How does a binder grip a surface that mixes greasy side chains with charged and polar groups? Burying aromatic rings pays off only if the shapes match, while a polar group stripped of water needs a new partner. A site made of helices and loops on a hydroxylase from Pseudomonadota poses this problem to a 124-residue nanobody. All structures and binding effects here are computed, not measured.

Target: MSEADILDALHSVDDPEAGMSVVDLGLVYRVSASDNHVKVEMTMTSPACPLGDYLTDAVAEAVRRVSPDAEVEVVLVWDPPWTPERMSPEAQKRFGWTS

Starting nanobody: EVQLVESGGGLVRAGGSLRLSCAASLRTSPGVHVYMGWFRQDPGKEREFVAAINWDTGITSYPDSVKGRFTISKDNARNAVYLQMNNLKPEDTAVYYCAVRLLYLRSLRTQDYWGQGTQVTVSS

Numbering runs sequentially along each chain, not by an antibody scheme. Edits are always in the nanobody, and each design is compared with the parent, the best design so far.

What happens when the starting nanobody receives N54R in CDR2 and L103Y in CDR3?

Prediction: The effect is negative. In the parent, Asn54 hydrogen-bonds to the target's Glu85, and Leu103 rests against its Pro84 and Phe95. Arginine could in principle pair with glutamate, but both replacements are larger and may not fit. The design has no reliable binding geometry, so neither edit can be singled out.

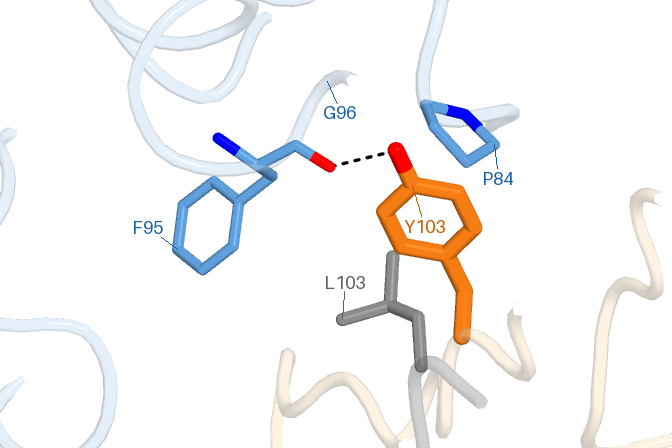
L103Y near Pro84, Phe95 and Gly96, with the old side chain gray, the new one orange and target residues blue. Here and below, any dashes link polar atoms that lie close in one sampled model; the description keeps to bonds found in a majority of the models.

How do Y35N in CDR1 and A99Y in CDR3 fare together?

Prediction: Binding is weaker. The parent's Tyr35 lies against the target's Gly96 and Trp97, and Ala99 also meets Trp97. The pair removes one ring beside that tryptophan and adds another elsewhere, plausibly spoiling the fit, though the new arrangement is uncertain.

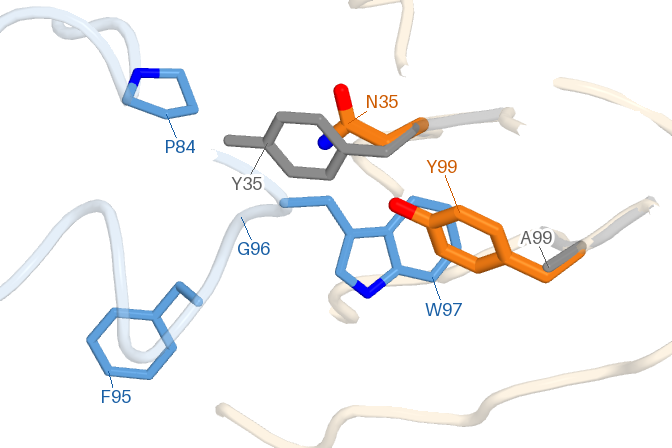
Y35N and A99Y, laid onto the parent's pose, near Pro84, Phe95, Gly96 and Trp97.

What about A99W with L108R, both in CDR3?

Prediction: The pair is harmful, and the model settles on no clear complex. Tryptophan may crowd the target's Trp97, which Ala99 touches. Arginine brings a charge where Leu108 meets the target's Leu25, Thr45 and Phe95, a mostly nonpolar patch. Either could be responsible.

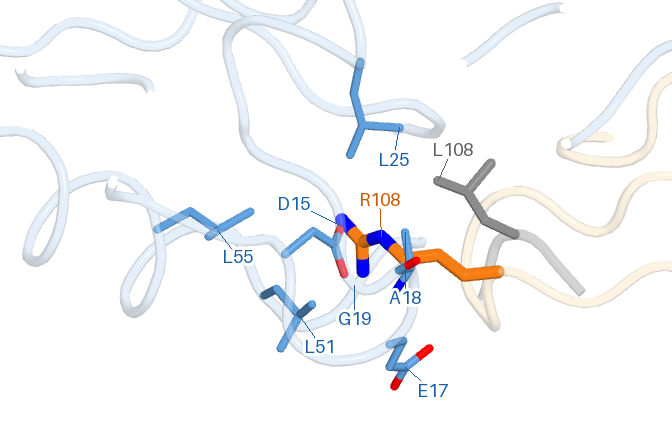
L108R, laid onto the parent's pose, with target residues including Glu17, Ala18 and Leu25.

What does S61F do in CDR2?

Prediction: Its effect is negative. Ser61 only grazes the target's Trp97, Thr98 and Ser99. A ring offers more surface to bury, yet this design cannot be placed with confidence, and the contacts do not say why.

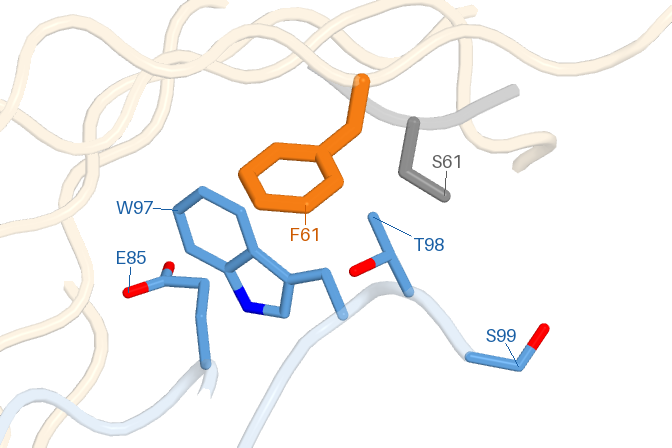
S61F beside Glu85, Trp97, Thr98 and Ser99.

How does Y35K in CDR1 combine with V100I in CDR3?

Prediction: The combination is unfavorable, with no dependable pose. Lysine replaces the ring that covers the target's Gly96 and Trp97 with a flexible, charged chain, while Val100 merely brushes Trp97. Losing Tyr35 is the likelier cause, but it is not tested alone.

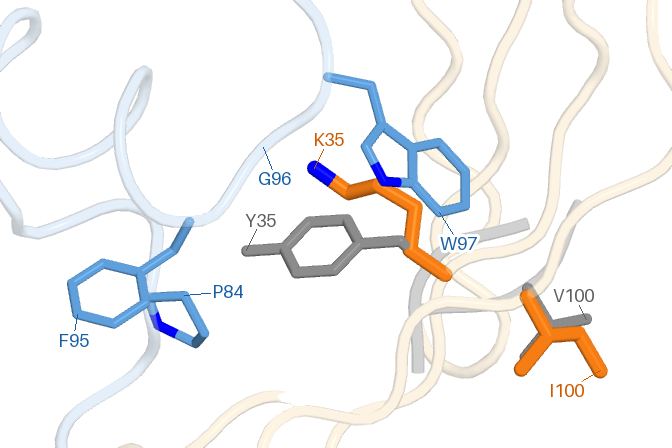
Y35K and V100I near Pro84, Phe95, Gly96 and Trp97.

What follows from L108I in CDR3?

Prediction: Binding is weaker, and the docking becomes uncertain. Isoleucine is as hydrophobic as leucine but branches closer to the backbone. This suggests that Leu108 suits the target's Leu25, Thr45 and Phe95 through its shape as well as its greasiness.

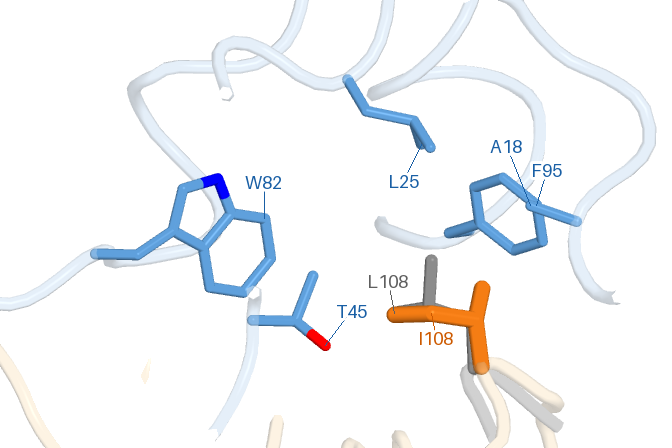
L108I among Ala18, Leu25, Thr45, Trp82 and Phe95.

What is the effect of G37Q in CDR1 plus S107T in CDR3?

Prediction: It is negative. Gly37 has only slight contact with the target's Trp97, as does Ser107 with its Glu17. Glutamine may need space that glycine leaves empty, but without a trustworthy pose this remains a guess.

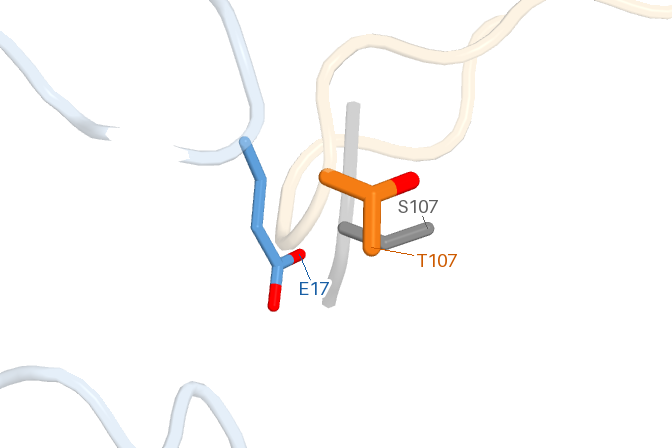
S107T, laid onto the parent's pose, near Glu17.

How does A99G in CDR3 change things?

Prediction: The edit is helpful. Without its methyl group, position 99 nearly loses touch with the target's Trp97, while the framework's Trp114 gains contact with it. The extra room probably lets the two tryptophans meet, which also fits the setbacks with large residues here. A99G joins the parent.

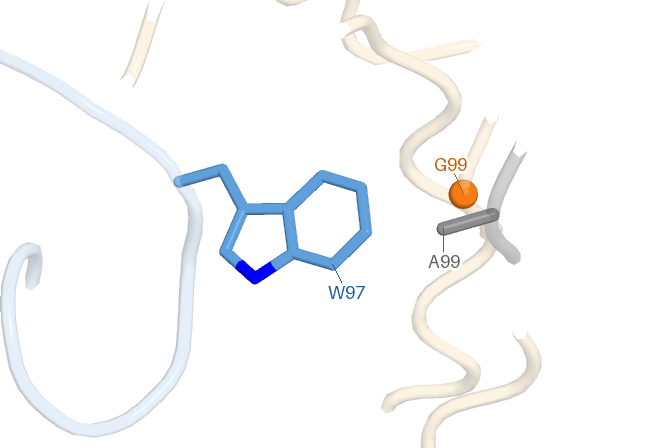
A99G beside Trp97.

What comes of G37W in CDR1 with I59Q in CDR2?

Prediction: Binding is much weaker, and no convincing complex emerges. The largest side chain replaces a glycine at the edge of the target's Trp97, and a polar amide replaces Ile59 against its Glu85. Crowding at position 37 is plausible, although the two effects cannot be separated.

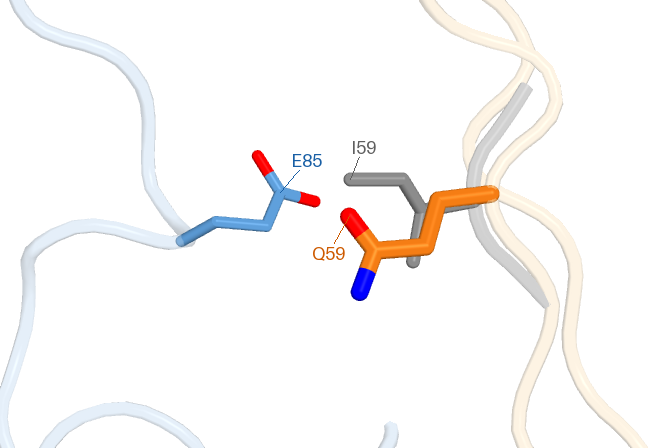
I59Q, laid onto the parent's pose, near Glu85.

How do V32T in CDR1 and Q111Y in CDR3 fare?

Prediction: They are strongly unfavorable together. Neither Val32 nor Gln111 touches the target consistently, yet the design loses any well-defined pose. Contacts do not explain this, and an indirect change in loop shape is only a possibility.

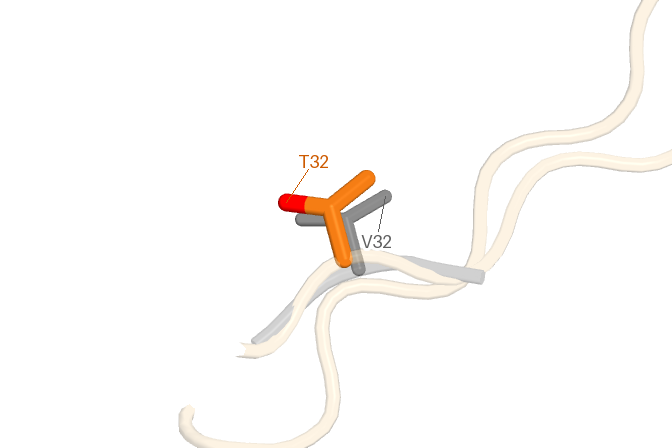
V32T, laid onto the parent's pose, with no target residue close enough to draw.

What if V32T is paired with S61F?

Prediction: The effect is positive. Thr32 stays clear of the target. Position 61 trades serine's hydrogen bond to the backbone of the target's Ser99 for a ring lying against Glu85 and Thr98, and the nanobody's Arg101 loses a hydrogen bond to the Gly96 backbone. The added packing may outweigh these losses. Since S61F alone hurts the starting design, any benefit seems to depend on Gly99, Thr32 or both. Both edits are kept.

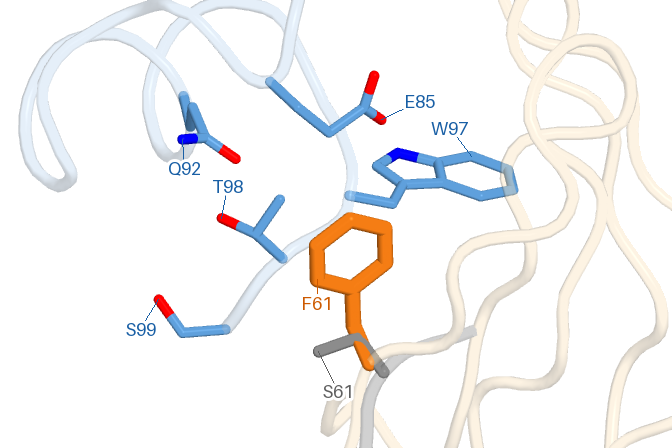
S61F with Glu85, Gln92, Trp97, Thr98 and Ser99.

What does I59A do in CDR2?

Prediction: Binding is stronger. Alanine keeps the contact that isoleucine makes with the target's Glu85, and the nanobody's Arg101 regains its hydrogen bond to the Gly96 backbone. Less bulk beside the glutamate may let the surfaces settle together. I59A is carried forward.

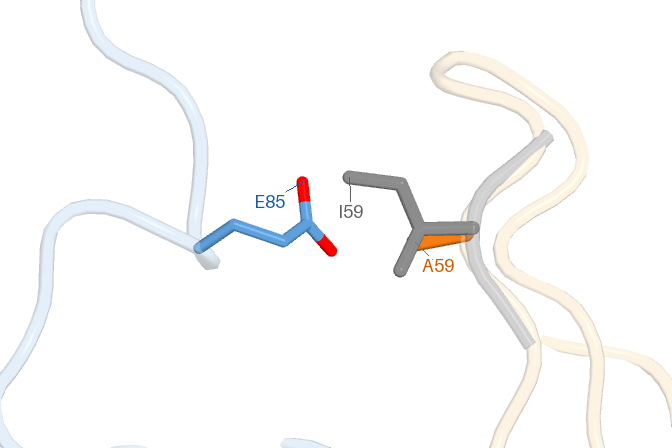
I59A beside Glu85.

What happens with H33W in CDR1 and T57N in CDR2?

Prediction: The pair is very harmful, leaving the binding mode unresolved. In the parent, His33 sits against the target's Thr83 and Pro84, while Thr57 touches Thr83 and Glu85 and hydrogen-bonds to the latter. Tryptophan may be too large, or asparagine may misplace that bond.

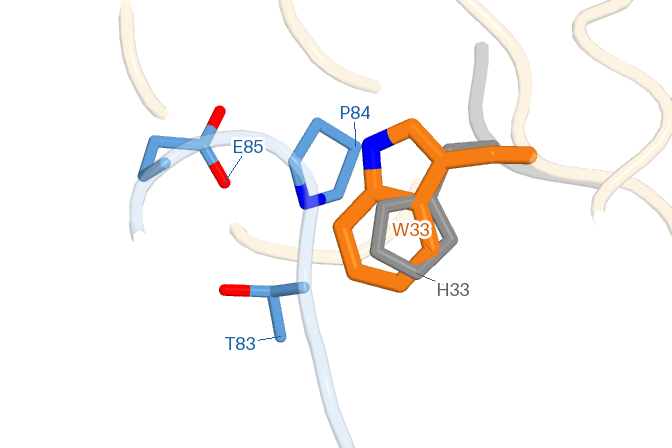
H33W near Thr83, Pro84 and Glu85.

How does T28I in CDR1 fare?

Prediction: It is unfavorable. Neither threonine nor isoleucine makes lasting contact with the target, so the interface offers no direct explanation.

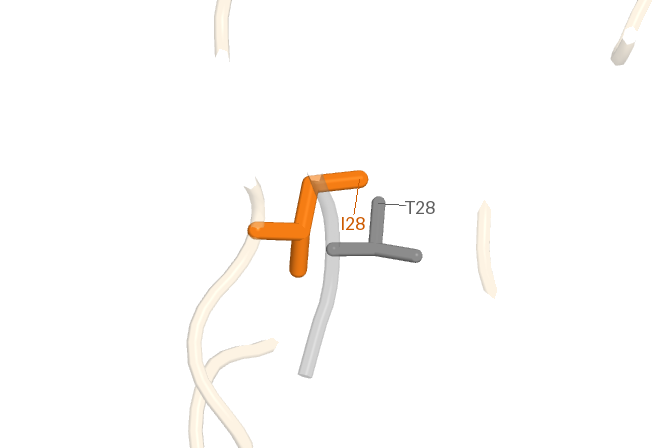
T28I, with no target residue close enough to draw.

And H33D in CDR1?

Prediction: The edit is harmless but brings no gain. Aspartate keeps histidine's contact with the target's Pro84 and loses Thr83, and the nanobody's Asn54 no longer hydrogen-bonds to Glu85. Those two contacts appear dispensable in this setting. The parent keeps His33.

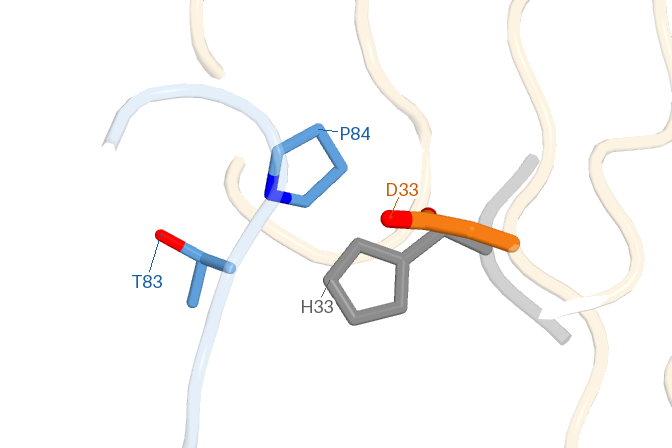
H33D beside Thr83 and Pro84.

What is the effect of A52M in CDR2?

Prediction: It is strongly negative. Ala52 lies directly against the target's Trp97, and with methionine the nanobody cannot be docked reliably. A long side chain probably takes up room that the tryptophan needs.

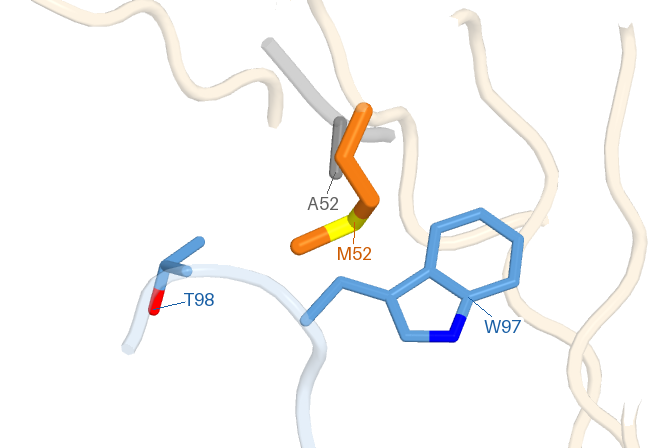
A52M near Trp97 and Thr98.

How do D56N in CDR2 and R106Y in CDR3 work together?

Prediction: They are favorable. Position 56 makes no regular target contact before or after. Arg106 touches the target's Ala48 and Pro50, whereas tyrosine touches only Ala48, so added contact does not explain the gain. Each edit removes a charge, which may matter, but neither is tested alone. Both enter the parent.

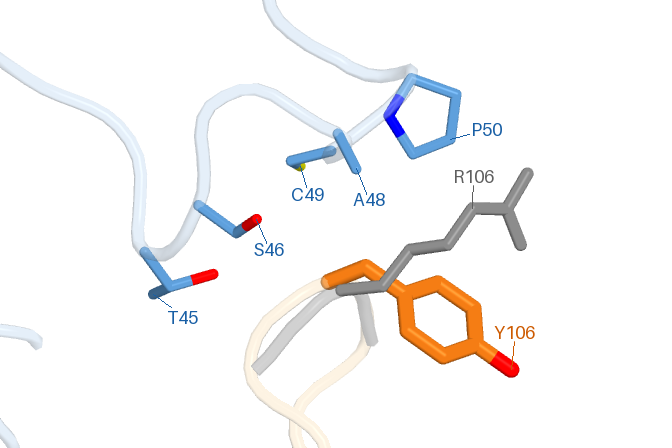
R106Y with Thr45, Ser46, Ala48, Cys49 and Pro50.

What results from F61T in CDR2 with G99L in CDR3?

Prediction: Binding is far weaker, with no credible pose. Threonine gives up the ring that lies on the target's Glu85 and Thr98, and leucine fills the space glycine leaves beside its Trp97. Either change, or both, could account for the loss.

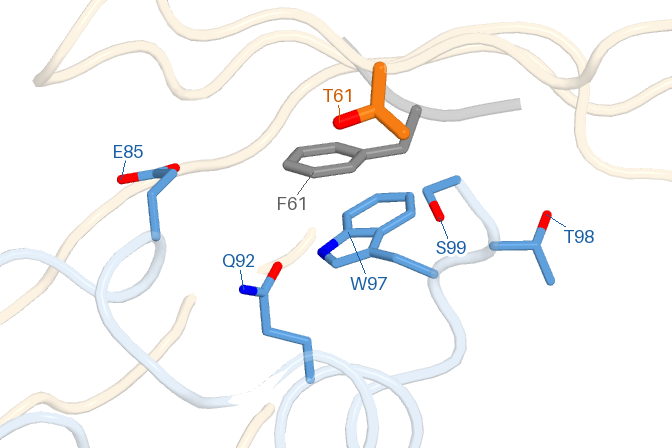
F61T with Glu85, Gln92, Trp97, Thr98 and Ser99.

The best design overall carries V32T, D56N, I59A, S61F, A99G and R106Y. Its predicted binding is much stronger than that of the starting nanobody, and its interface is modelled with confidence.

Final nanobody: EVQLVESGGGLVRAGGSLRLSCAASLRTSPGTHVYMGWFRQDPGKEREFVAAINWNTGATFYPDSVKGRFTISKDNARNAVYLQMNNLKPEDTAVYYCGVRLLYLYSLRTQDYWGQGTQVTVSS

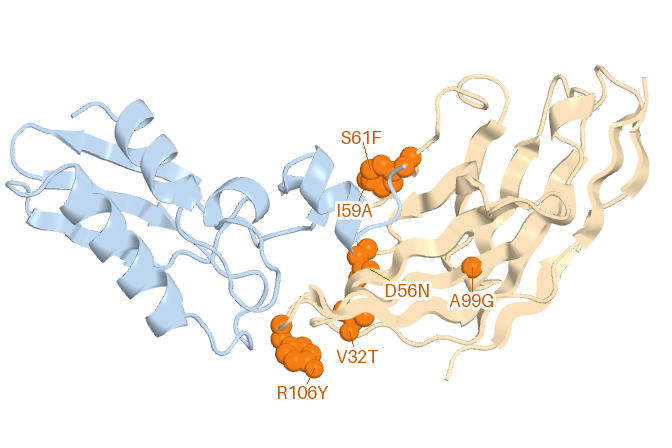
The final complex, with the target pale blue, the nanobody pale orange and side chains that differ from the start as orange spheres.

The predictions favor, above all, a roomy pocket for the target's Trp97. The nanobody lines it with aromatic Tyr35, Phe39, Phe49 and Trp114, together with Arg101, which also hydrogen-bonds to the target's Phe95 backbone. Small residues do best nearby: Ala52, Gly99 and probably Gly37.

Around the target's Thr83, Pro84 and Glu85, the favored binder offers hydrogen bonds from Asn54 and Thr57, a small Ala59 and nonpolar contact from Leu103. Phe61 reaches Glu85 and Thr98, though its value depends on the surrounding sequence, and position 33 accepts histidine or aspartate. In CDR3, Leu108 fits against the target's Leu25, Thr45, Trp82 and Phe95, the Leu105 backbone hydrogen-bonds to Thr45, and Tyr106 rests on Ala48.

The predictions argue against crowding Trp97 or swapping Leu108 even for its isomer and, less firmly, against losing the ring at position 35. They also caution against assuming that a residue outside the interface is free to change.